# Side-chain replacements in a minibinder against a Nocardiaceae ferredoxin

A leucine stood out among the small alanines and glycines of the site on the target, a ferredoxin from Nocardiaceae. It shared a helix with an arginine, and another part of the site held a loop of consecutive aspartates.

Target sequence: MIRVSVDNTKCIAAGLCVGREPGIFDQNDDDGLVFVHRENVLPGEQEGVIESERICPSGAIAVHTD

Starting minibinder: SPERMRRLYVMIASQFYVLKDLGFSVKERVKMQKALTRKAGLAESDEDAAEIVYDIAVNVGDLSEEKAEEITDDFMERFEKELAN

A model of the two together, with the target as the first chain:
């Protein structure tokens, strides 16, 4: 099972992850900082979440495997 | 496709940096950024990308046409440069 977490103290509000996986990632309307709707990643979402970790310009996204 | 995904990332990043460099607040940027993430996949050409960015500035950002042109021109400069890499 893959889980995802975000560290919004590192987030620069660029929004690339929201563009890639909008079902998981979103941005707070006031400060633009990333949050997740769900930490548990479905099989069809794994590629996009892993890619979001790679493309995040500030390293705010972490993918965890159990 | 990898090409369409890269185009999407470059569009989102280009709008972000243009808005930040022009001094927009985070709140102003976020609403336009969210609008772009919903529409970026519809861009099939560089002209489509420019039109989407312009329309967002006017219709979502509530900006003047002059400001929307400035944003779009700066966006296209960054977007084309990054895609060439």
């Amino acid at each position: 099972m893959i889980r995802v977490s975000v560290d919004n103290t590192k987030c620069i509000a660029a929004g690339l992850c929201v563009g890639r996986e909008p079902g998981i990632f979103d941005q707070n309307d006031d400060d633009g900082l990333v949050f997740v709707h769900r930490e548990n990643v479905l099989p069809g979402e794994q590629e996009g979440v892993i890619e979001s970790e790679r493309i995040c310009p500030s390293g705010a996204i972490a993918v965890h495997t159990d | 496709s990898p090409e369409r995904m890269r185009r999407l990332y470059v569009m989102i990043a280009s709008q972000f940096y243009v808005l930040k460099d022009l001094g927009f607040s985070v709140k102003e940027r976020v609403k336009m950024q969210k609008a772009l993430t919903r529409k970026a996949g519809l861009a099939e050409s560089d002209e489509d990308a420019a039109e989407i960015v312009y329309d967002i500035a006017v219709n979502v950002g509530d900006l003047s046409e002059e400001k929307a042109e400035e944003i779009t021109d700066d966006f296209m400069e960054r977007f084309e440069k990054e895609l060439a890499n």

All structures and binding effects described here were predicted by computation, and none was measured in a laboratory. A script chose the replacements, and each candidate was built from the current lead and compared with it.

## 1. Y to M at position 9

Replacing Y with M at position 9, in the binder's first helix, increased predicted affinity. Y9 had hydrogen-bonded to target R20 and E51 and rested against both, as well as I55. M9 kept only the packing against R20. Binder L8 also reached target G19, while binder T37 shifted from G19 to V18. The flexible methionine may have let the helices settle more comfortably, outweighing the lost hydrogen bonds. This candidate became the current lead.

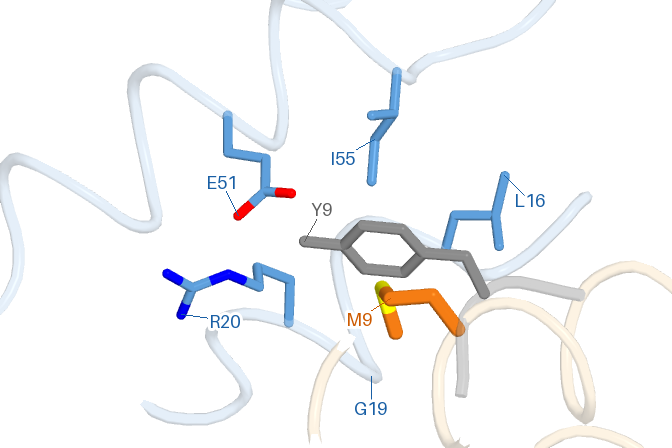
Y to M at position 9, with the old side chain in gray, the new one in orange, and target L16, G19, R20, E51 and I55 in blue. Dashes in these pictures mark polar contacts in a single prediction; a bond that most other predictions lack is treated as absent in the text.

## 2. M to F at position 5, I to M at position 12, T to Y at position 37

This candidate combined M to F at position 5, I to M at position 12 and T to Y at position 37, and it ranked far lower. In the lead, M5 and I12 of the first helix touched target R20 and L16 respectively, and T37 of the second helix touched target V18. The new complex could not be modelled reliably, and no single replacement could be blamed. The lead was retained.

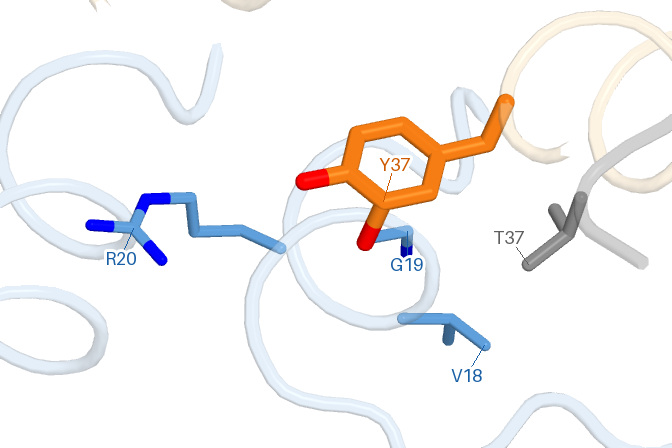
T to Y at position 37, with target V18, G19 and R20.

## 3. M to F at position 5, V to N at position 26, D to E at position 74

Together, M to F at position 5, V to N at position 26 and D to E at position 74 gave a better predicted binder. F5 lay against target R20, as the methionine had. In the second helix, V26 had leaned on target D31, whereas N26 hydrogen-bonded to that residue's backbone and touched target A13. Position 74, in the fourth helix, made no lasting target contact in either form. Binder K27 gained packing against target D30, and binder L8 left target G19.

The backbone hydrogen bond was a plausible source of the gain, although no candidate isolated it. All three replacements were carried forward.

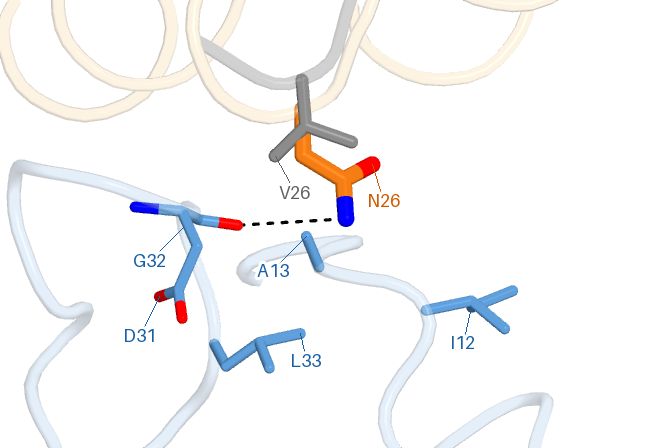
V to N at position 26, with target I12, A13, D31, G32 and L33.

## 4. K to V at position 34

Predicted affinity fell sharply with K to V at position 34. From the second helix, K34 had formed salt bridges with target D26 and D29, while lying along target Q27 and hydrogen-bonding to its backbone. The candidate had no dependable bound arrangement, probably because a short, uncharged valine could supply none of those polar interactions. K34 stayed.

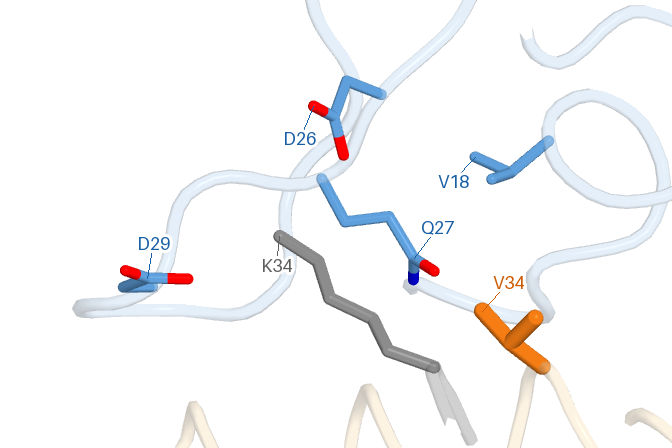
K to V at position 34, with target V18, D26, Q27 and D29.

## 5. F to Y at position 16

With F to Y at position 16, in the first helix, the candidate ranked lower. Both rings covered I12, A13 and A14 in a target loop. The tyrosine added a hydrogen bond to the backbone of target I12, and binder N26 gained packing against target D31. These contacts did not explain the decline, though removing water from the hydroxyl may have cost more than its bond returned. The lead kept F16.

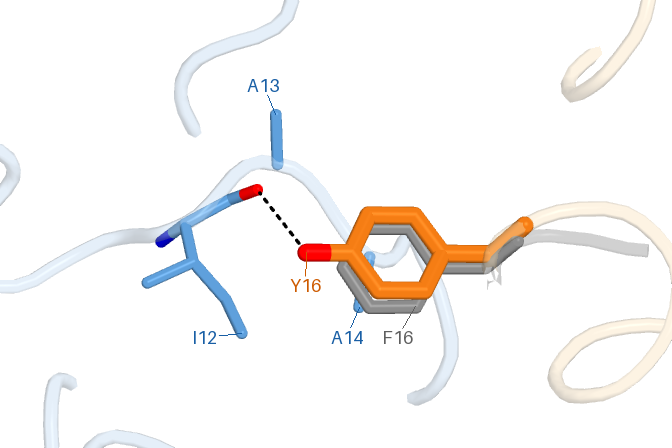
F to Y at position 16, with target I12, A13 and A14.

## 6. F to E at position 5, I to F at position 12, A to L at position 13

Three first-helix replacements, F to E at position 5, I to F at position 12 and A to L at position 13, produced a much poorer predicted binder. E5 traded packing against target R20 for a salt bridge. F12 kept the contact with target L16 and extended to G19, while L13 rested on target L16, which the alanine had only grazed.

Binder M9 lost its contact with target G19, so the larger F12 may have crowded it, but the three effects could not be separated. None was kept.

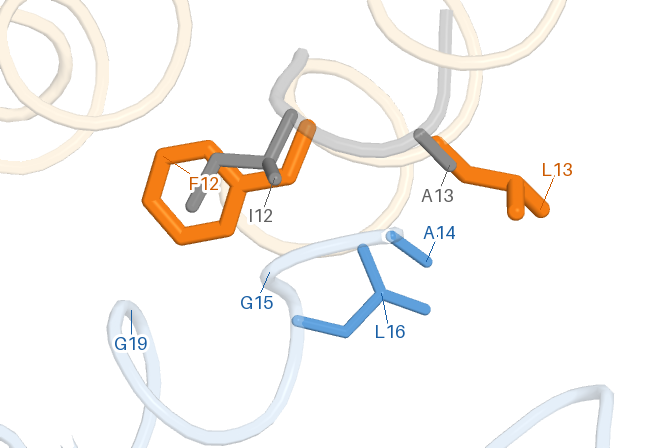
I to F at position 12 and A to L at position 13, with target A14, G15, L16 and G19.

## 7. M to I at position 9

Changing M to I at position 9 greatly decreased predicted affinity. In the current lead, M9 stretched across target L16, G19, R20 and I55. With isoleucine, the binder could not be placed with confidence. Although similarly hydrophobic, isoleucine branches near the backbone and may have lacked the reach and flexibility for this surface. M9 remained.

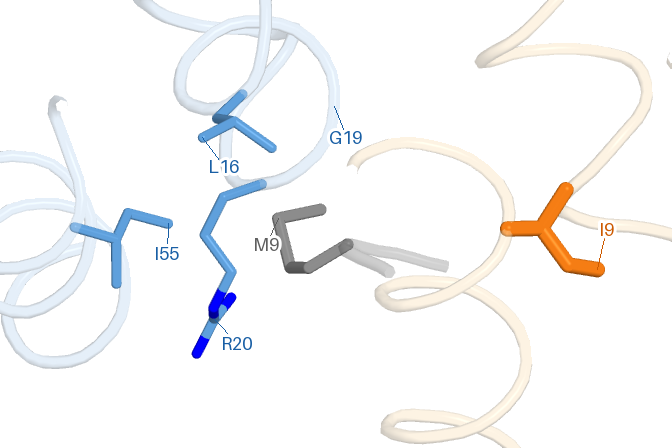
M to I at position 9, overlaid on the earlier design's pose, with target L16, G19, R20 and I55.

## 8. T to Y at position 37

On its own, T to Y at position 37 ranked higher. Threonine had touched only target V18. Tyrosine spread over target G15, V18 and G19 and hydrogen-bonded to Q27 and the backbone of G15. Glycines leave the main chain exposed, which likely suited a flat ring with a polar tip.

This became the current lead. Since it held both F5 and Y37, the result for candidate 2 probably reflected M12 or that particular combination.

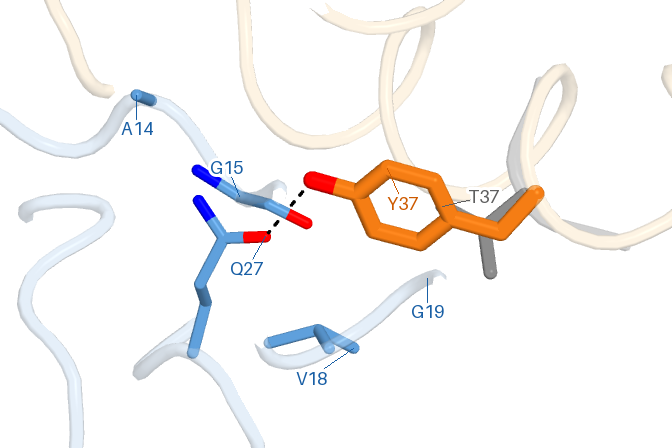
T to Y at position 37, with target A14, G15, V18, G19 and Q27.

## 9. K to E at position 34

The charge reversal K to E at position 34 made a far poorer predicted binder. No trustworthy complex emerged. Glutamate would have brought negative charge toward target D26 and D29, the lysine's salt-bridge partners, and could not donate a hydrogen bond to the Q27 backbone. Neutral valine had also fared badly, suggesting that losing the lysine was costly even without repulsion. The lead was unchanged.

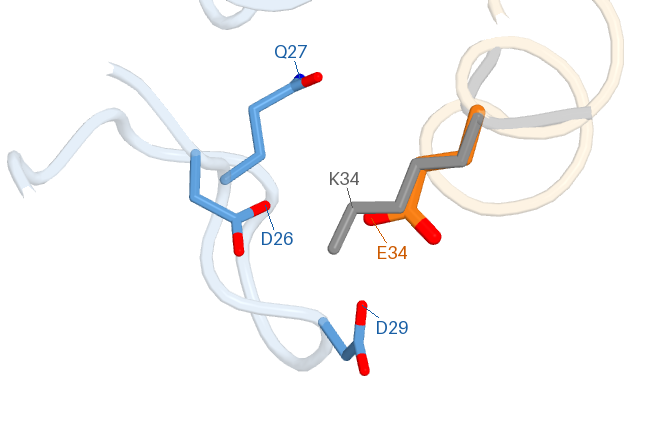
K to E at position 34, overlaid on the earlier design's pose, with target D26, Q27 and D29.

## 10. Y to W at position 37

After Y to W at position 37, predicted affinity decreased steeply. Tryptophan preserved the hydrogen bond to the target G15 backbone and the contact with G19. However, it packed against L16 in place of G15 and V18, and lost the bond to Q27. Binder M9 came away from target G19 and R20, while binder F5 picked up target E51. The larger ring seemed to fit differently and disturb the nearby packing. Y37 was retained.

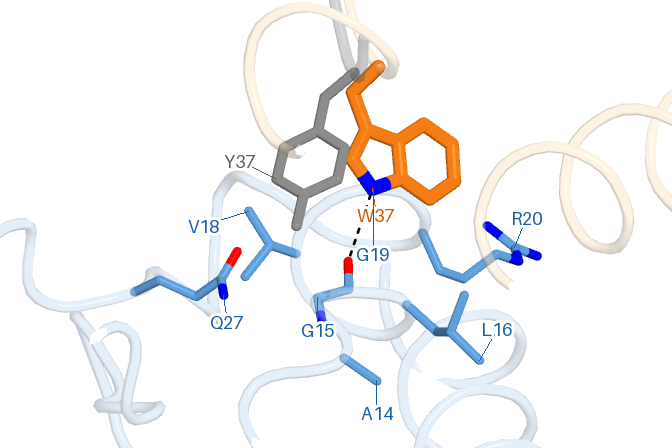
Y to W at position 37, with target G15, L16, V18, G19, R20 and Q27.

## 11. Y to F at position 37

The candidate with Y to F at position 37 ranked far below the current lead. Phenylalanine still covered target G15, V18 and G19, but the hydrogen bonds to Q27 and the G15 backbone disappeared. Because only the hydroxyl had been removed, this comparison strongly suggested that tyrosine's polar interactions mattered here. The replacement was dropped.

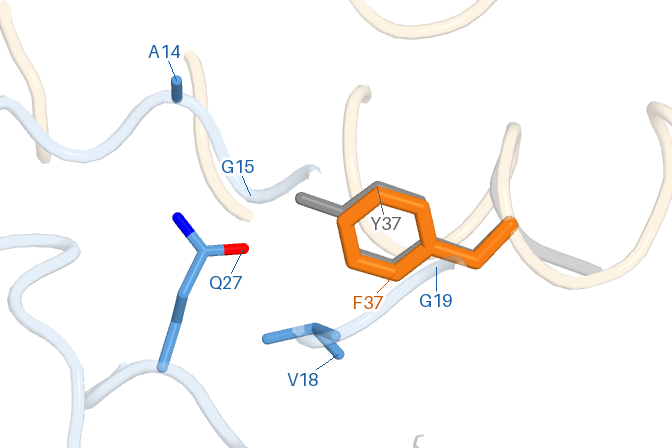
Y to F at position 37, with target A14, G15, V18, G19 and Q27.

## 12. Q to R at position 33

In the second helix, Q to R at position 33 caused a large decrease in predicted affinity. Arginine hydrogen-bonded to the backbone of target A13 and A14, as glutamine had, and added packing against A14 and G15. Meanwhile, binder V30 lost its packing against target D29, as did binder Y37 against target G15. The longer, charged side chain may have fitted only at its neighbours' expense. Q33 stayed.

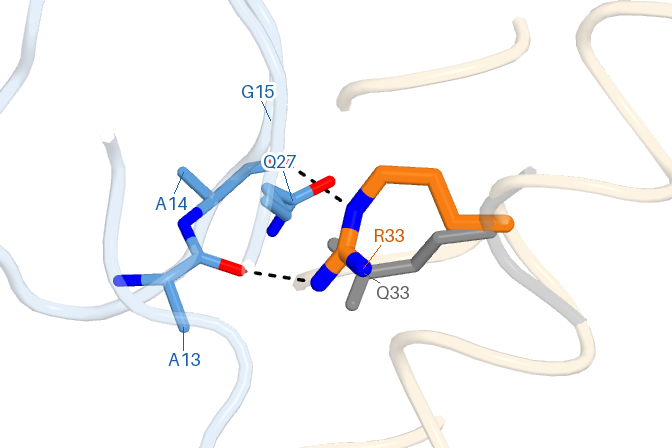
Q to R at position 33, with target A13, A14, G15 and Q27.

## 13. A to W at position 13

Changing A to W at position 13, in the first helix, yielded a better predicted binder. The alanine had scarcely reached target L16, whereas tryptophan lay against target A14, L16 and P57. Its broad ring probably filled vacant space over this nonpolar patch, and the other contacts held. The candidate became the current lead.

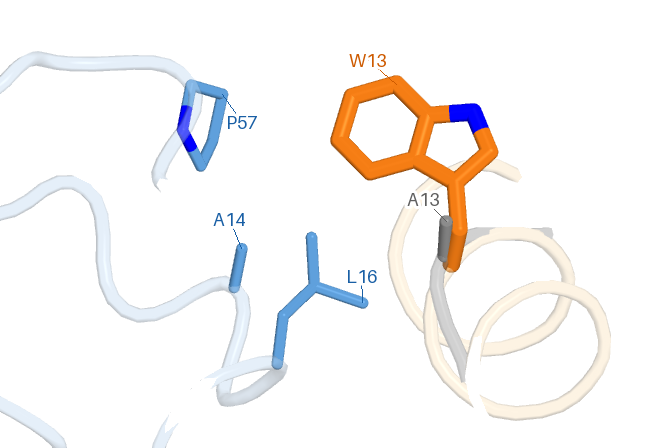
A to W at position 13, with target A14, L16 and P57.

## 14. M to E at position 9

Predicted affinity decreased with M to E at position 9. Of methionine's contacts with target L16, G19, R20 and I55, glutamate kept only I55, although binder L8 regained target G19. No salt bridge formed with nearby target R20. A carboxylate was apparently a poor substitute for nonpolar packing here, and the lead kept M9.

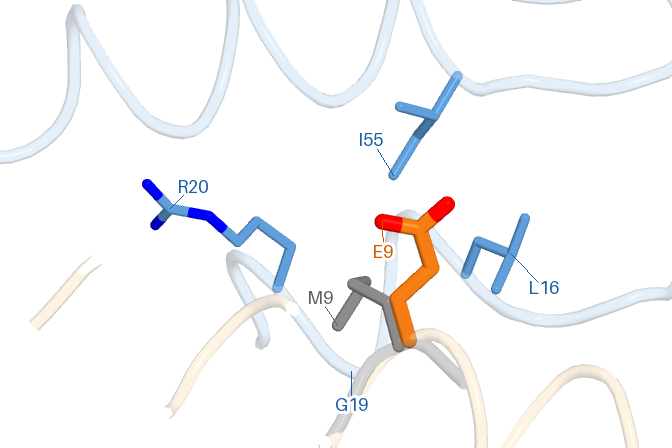
M to E at position 9, with target L16, G19, R20 and I55.

## 15. K to D at position 27

With K to D at position 27, in the second helix, the candidate ranked much lower. K27 had rested against target D30 and, in the starting design, had formed a salt bridge with it. The candidate's placement on the target was uncertain, but repulsion from the target's D29, D30 and D31 loop was a reasonable explanation. K27 was kept.

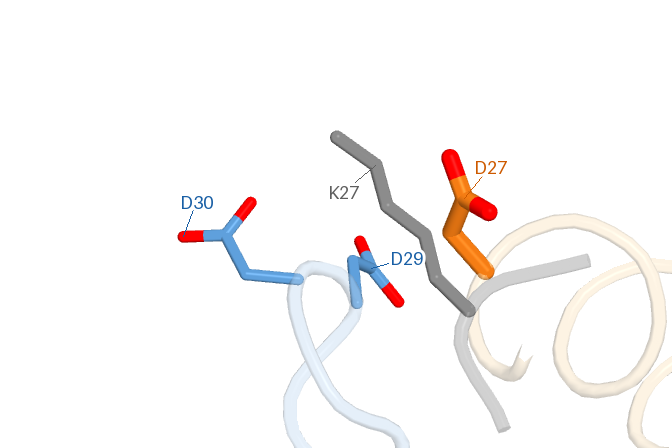
K to D at position 27, with target D29 and D30.

## 16. I to Q at position 12

The replacement I to Q at position 12 gave a much poorer predicted binder. Binder I12 had packed against target L16, while glutamine only brushed G15, L16 and G19. Binder M9 also lost target G19 and R20, and binder Y37 no longer packed against target G15. A polar side chain here seemed to loosen the surrounding hydrophobic cluster. The current lead stood.

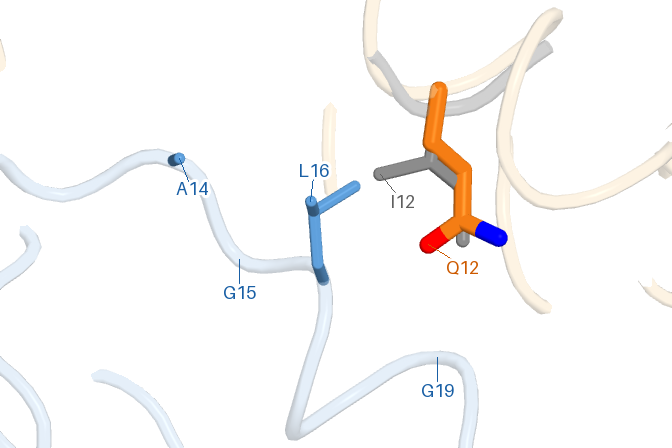
I to Q at position 12, with target A14, G15, L16 and G19.

## 17. Y to L at position 37

Going from Y to L at position 37 sharply decreased predicted affinity. Leucine touched only target V18, giving up tyrosine's hydrogen bonds and its packing against G15, G19 and Q27. Binder M9 also lost target I55. As with phenylalanine, hydrophobic contact alone appeared insufficient, and Y37 remained.

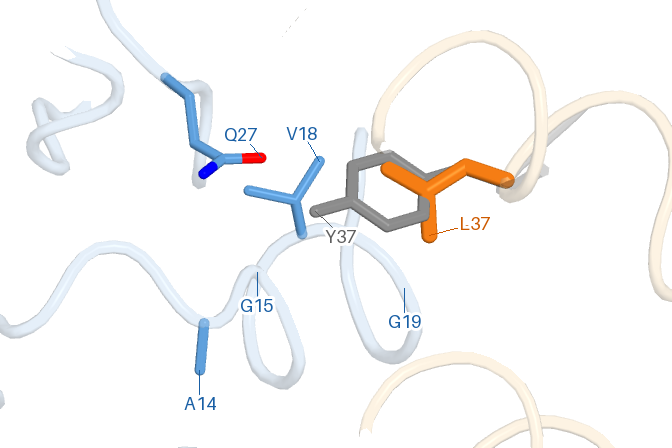
Y to L at position 37, with target A14, G15, V18, G19 and Q27.

## The resulting design

Candidate 13 was the best overall, ranking far above the starting design with a confidently predicted interface. It carried the new residues F5, M9, W13, N26, Y37 and E74.

Final sequence: SPERFRRLMVMIWSQFYVLKDLGFSNKERVKMQKALYRKAGLAESDEDAAEIVYDIAVNVGDLSEEKAEEITDEFMERFEKELAN

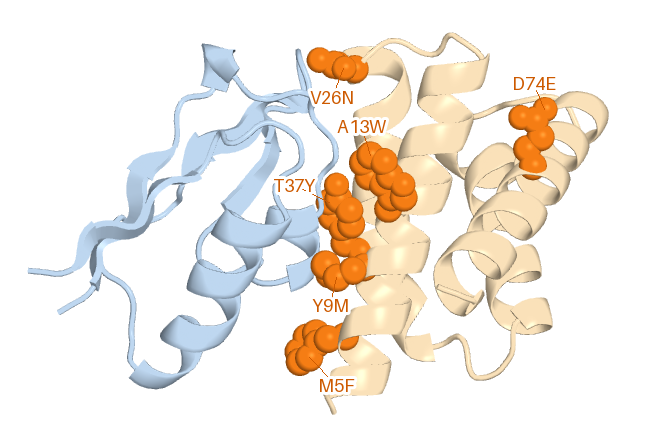
The whole final complex, with the target in pale blue, the binder in pale orange and the side chains that differ from the start as orange spheres.

## What the predictions favored

On the binder's first helix, the predictions favored nonpolar side chains around target L16: a flexible methionine at position 9, isoleucine at 12 and a broad tryptophan at 13 that reached target P57. Phenylalanine was preferred to tyrosine at position 16, over the target's I12 to A14 loop. Binder F5 covered target R20, though its separate contribution was unknown.

On the second helix, they favored hydrogen bonds to the target's backbone and positive charge beside its aspartates. Position 37 did best with tyrosine, whose ring and hydroxyl both appeared to matter, and position 33 did better with glutamine than arginine. Lysines suited position 34, facing target D26 and D29, and position 27, beside target D30. Binder V30 packed against target Q27, D29 and G32, and binder N26 bonded to the target D31 backbone, although neither was tested alone.

The predictions argued against acidic residues facing the aspartate loop, removal of binder K34, and polar side chains at positions 9 and 12. They also disfavored seemingly mild replacements, such as isoleucine at position 9 or phenylalanine at 37. Added bulk was favored where it reached uncovered target surface, as with W13, and disfavored where neighbouring contacts were lost, as with R33 and W37.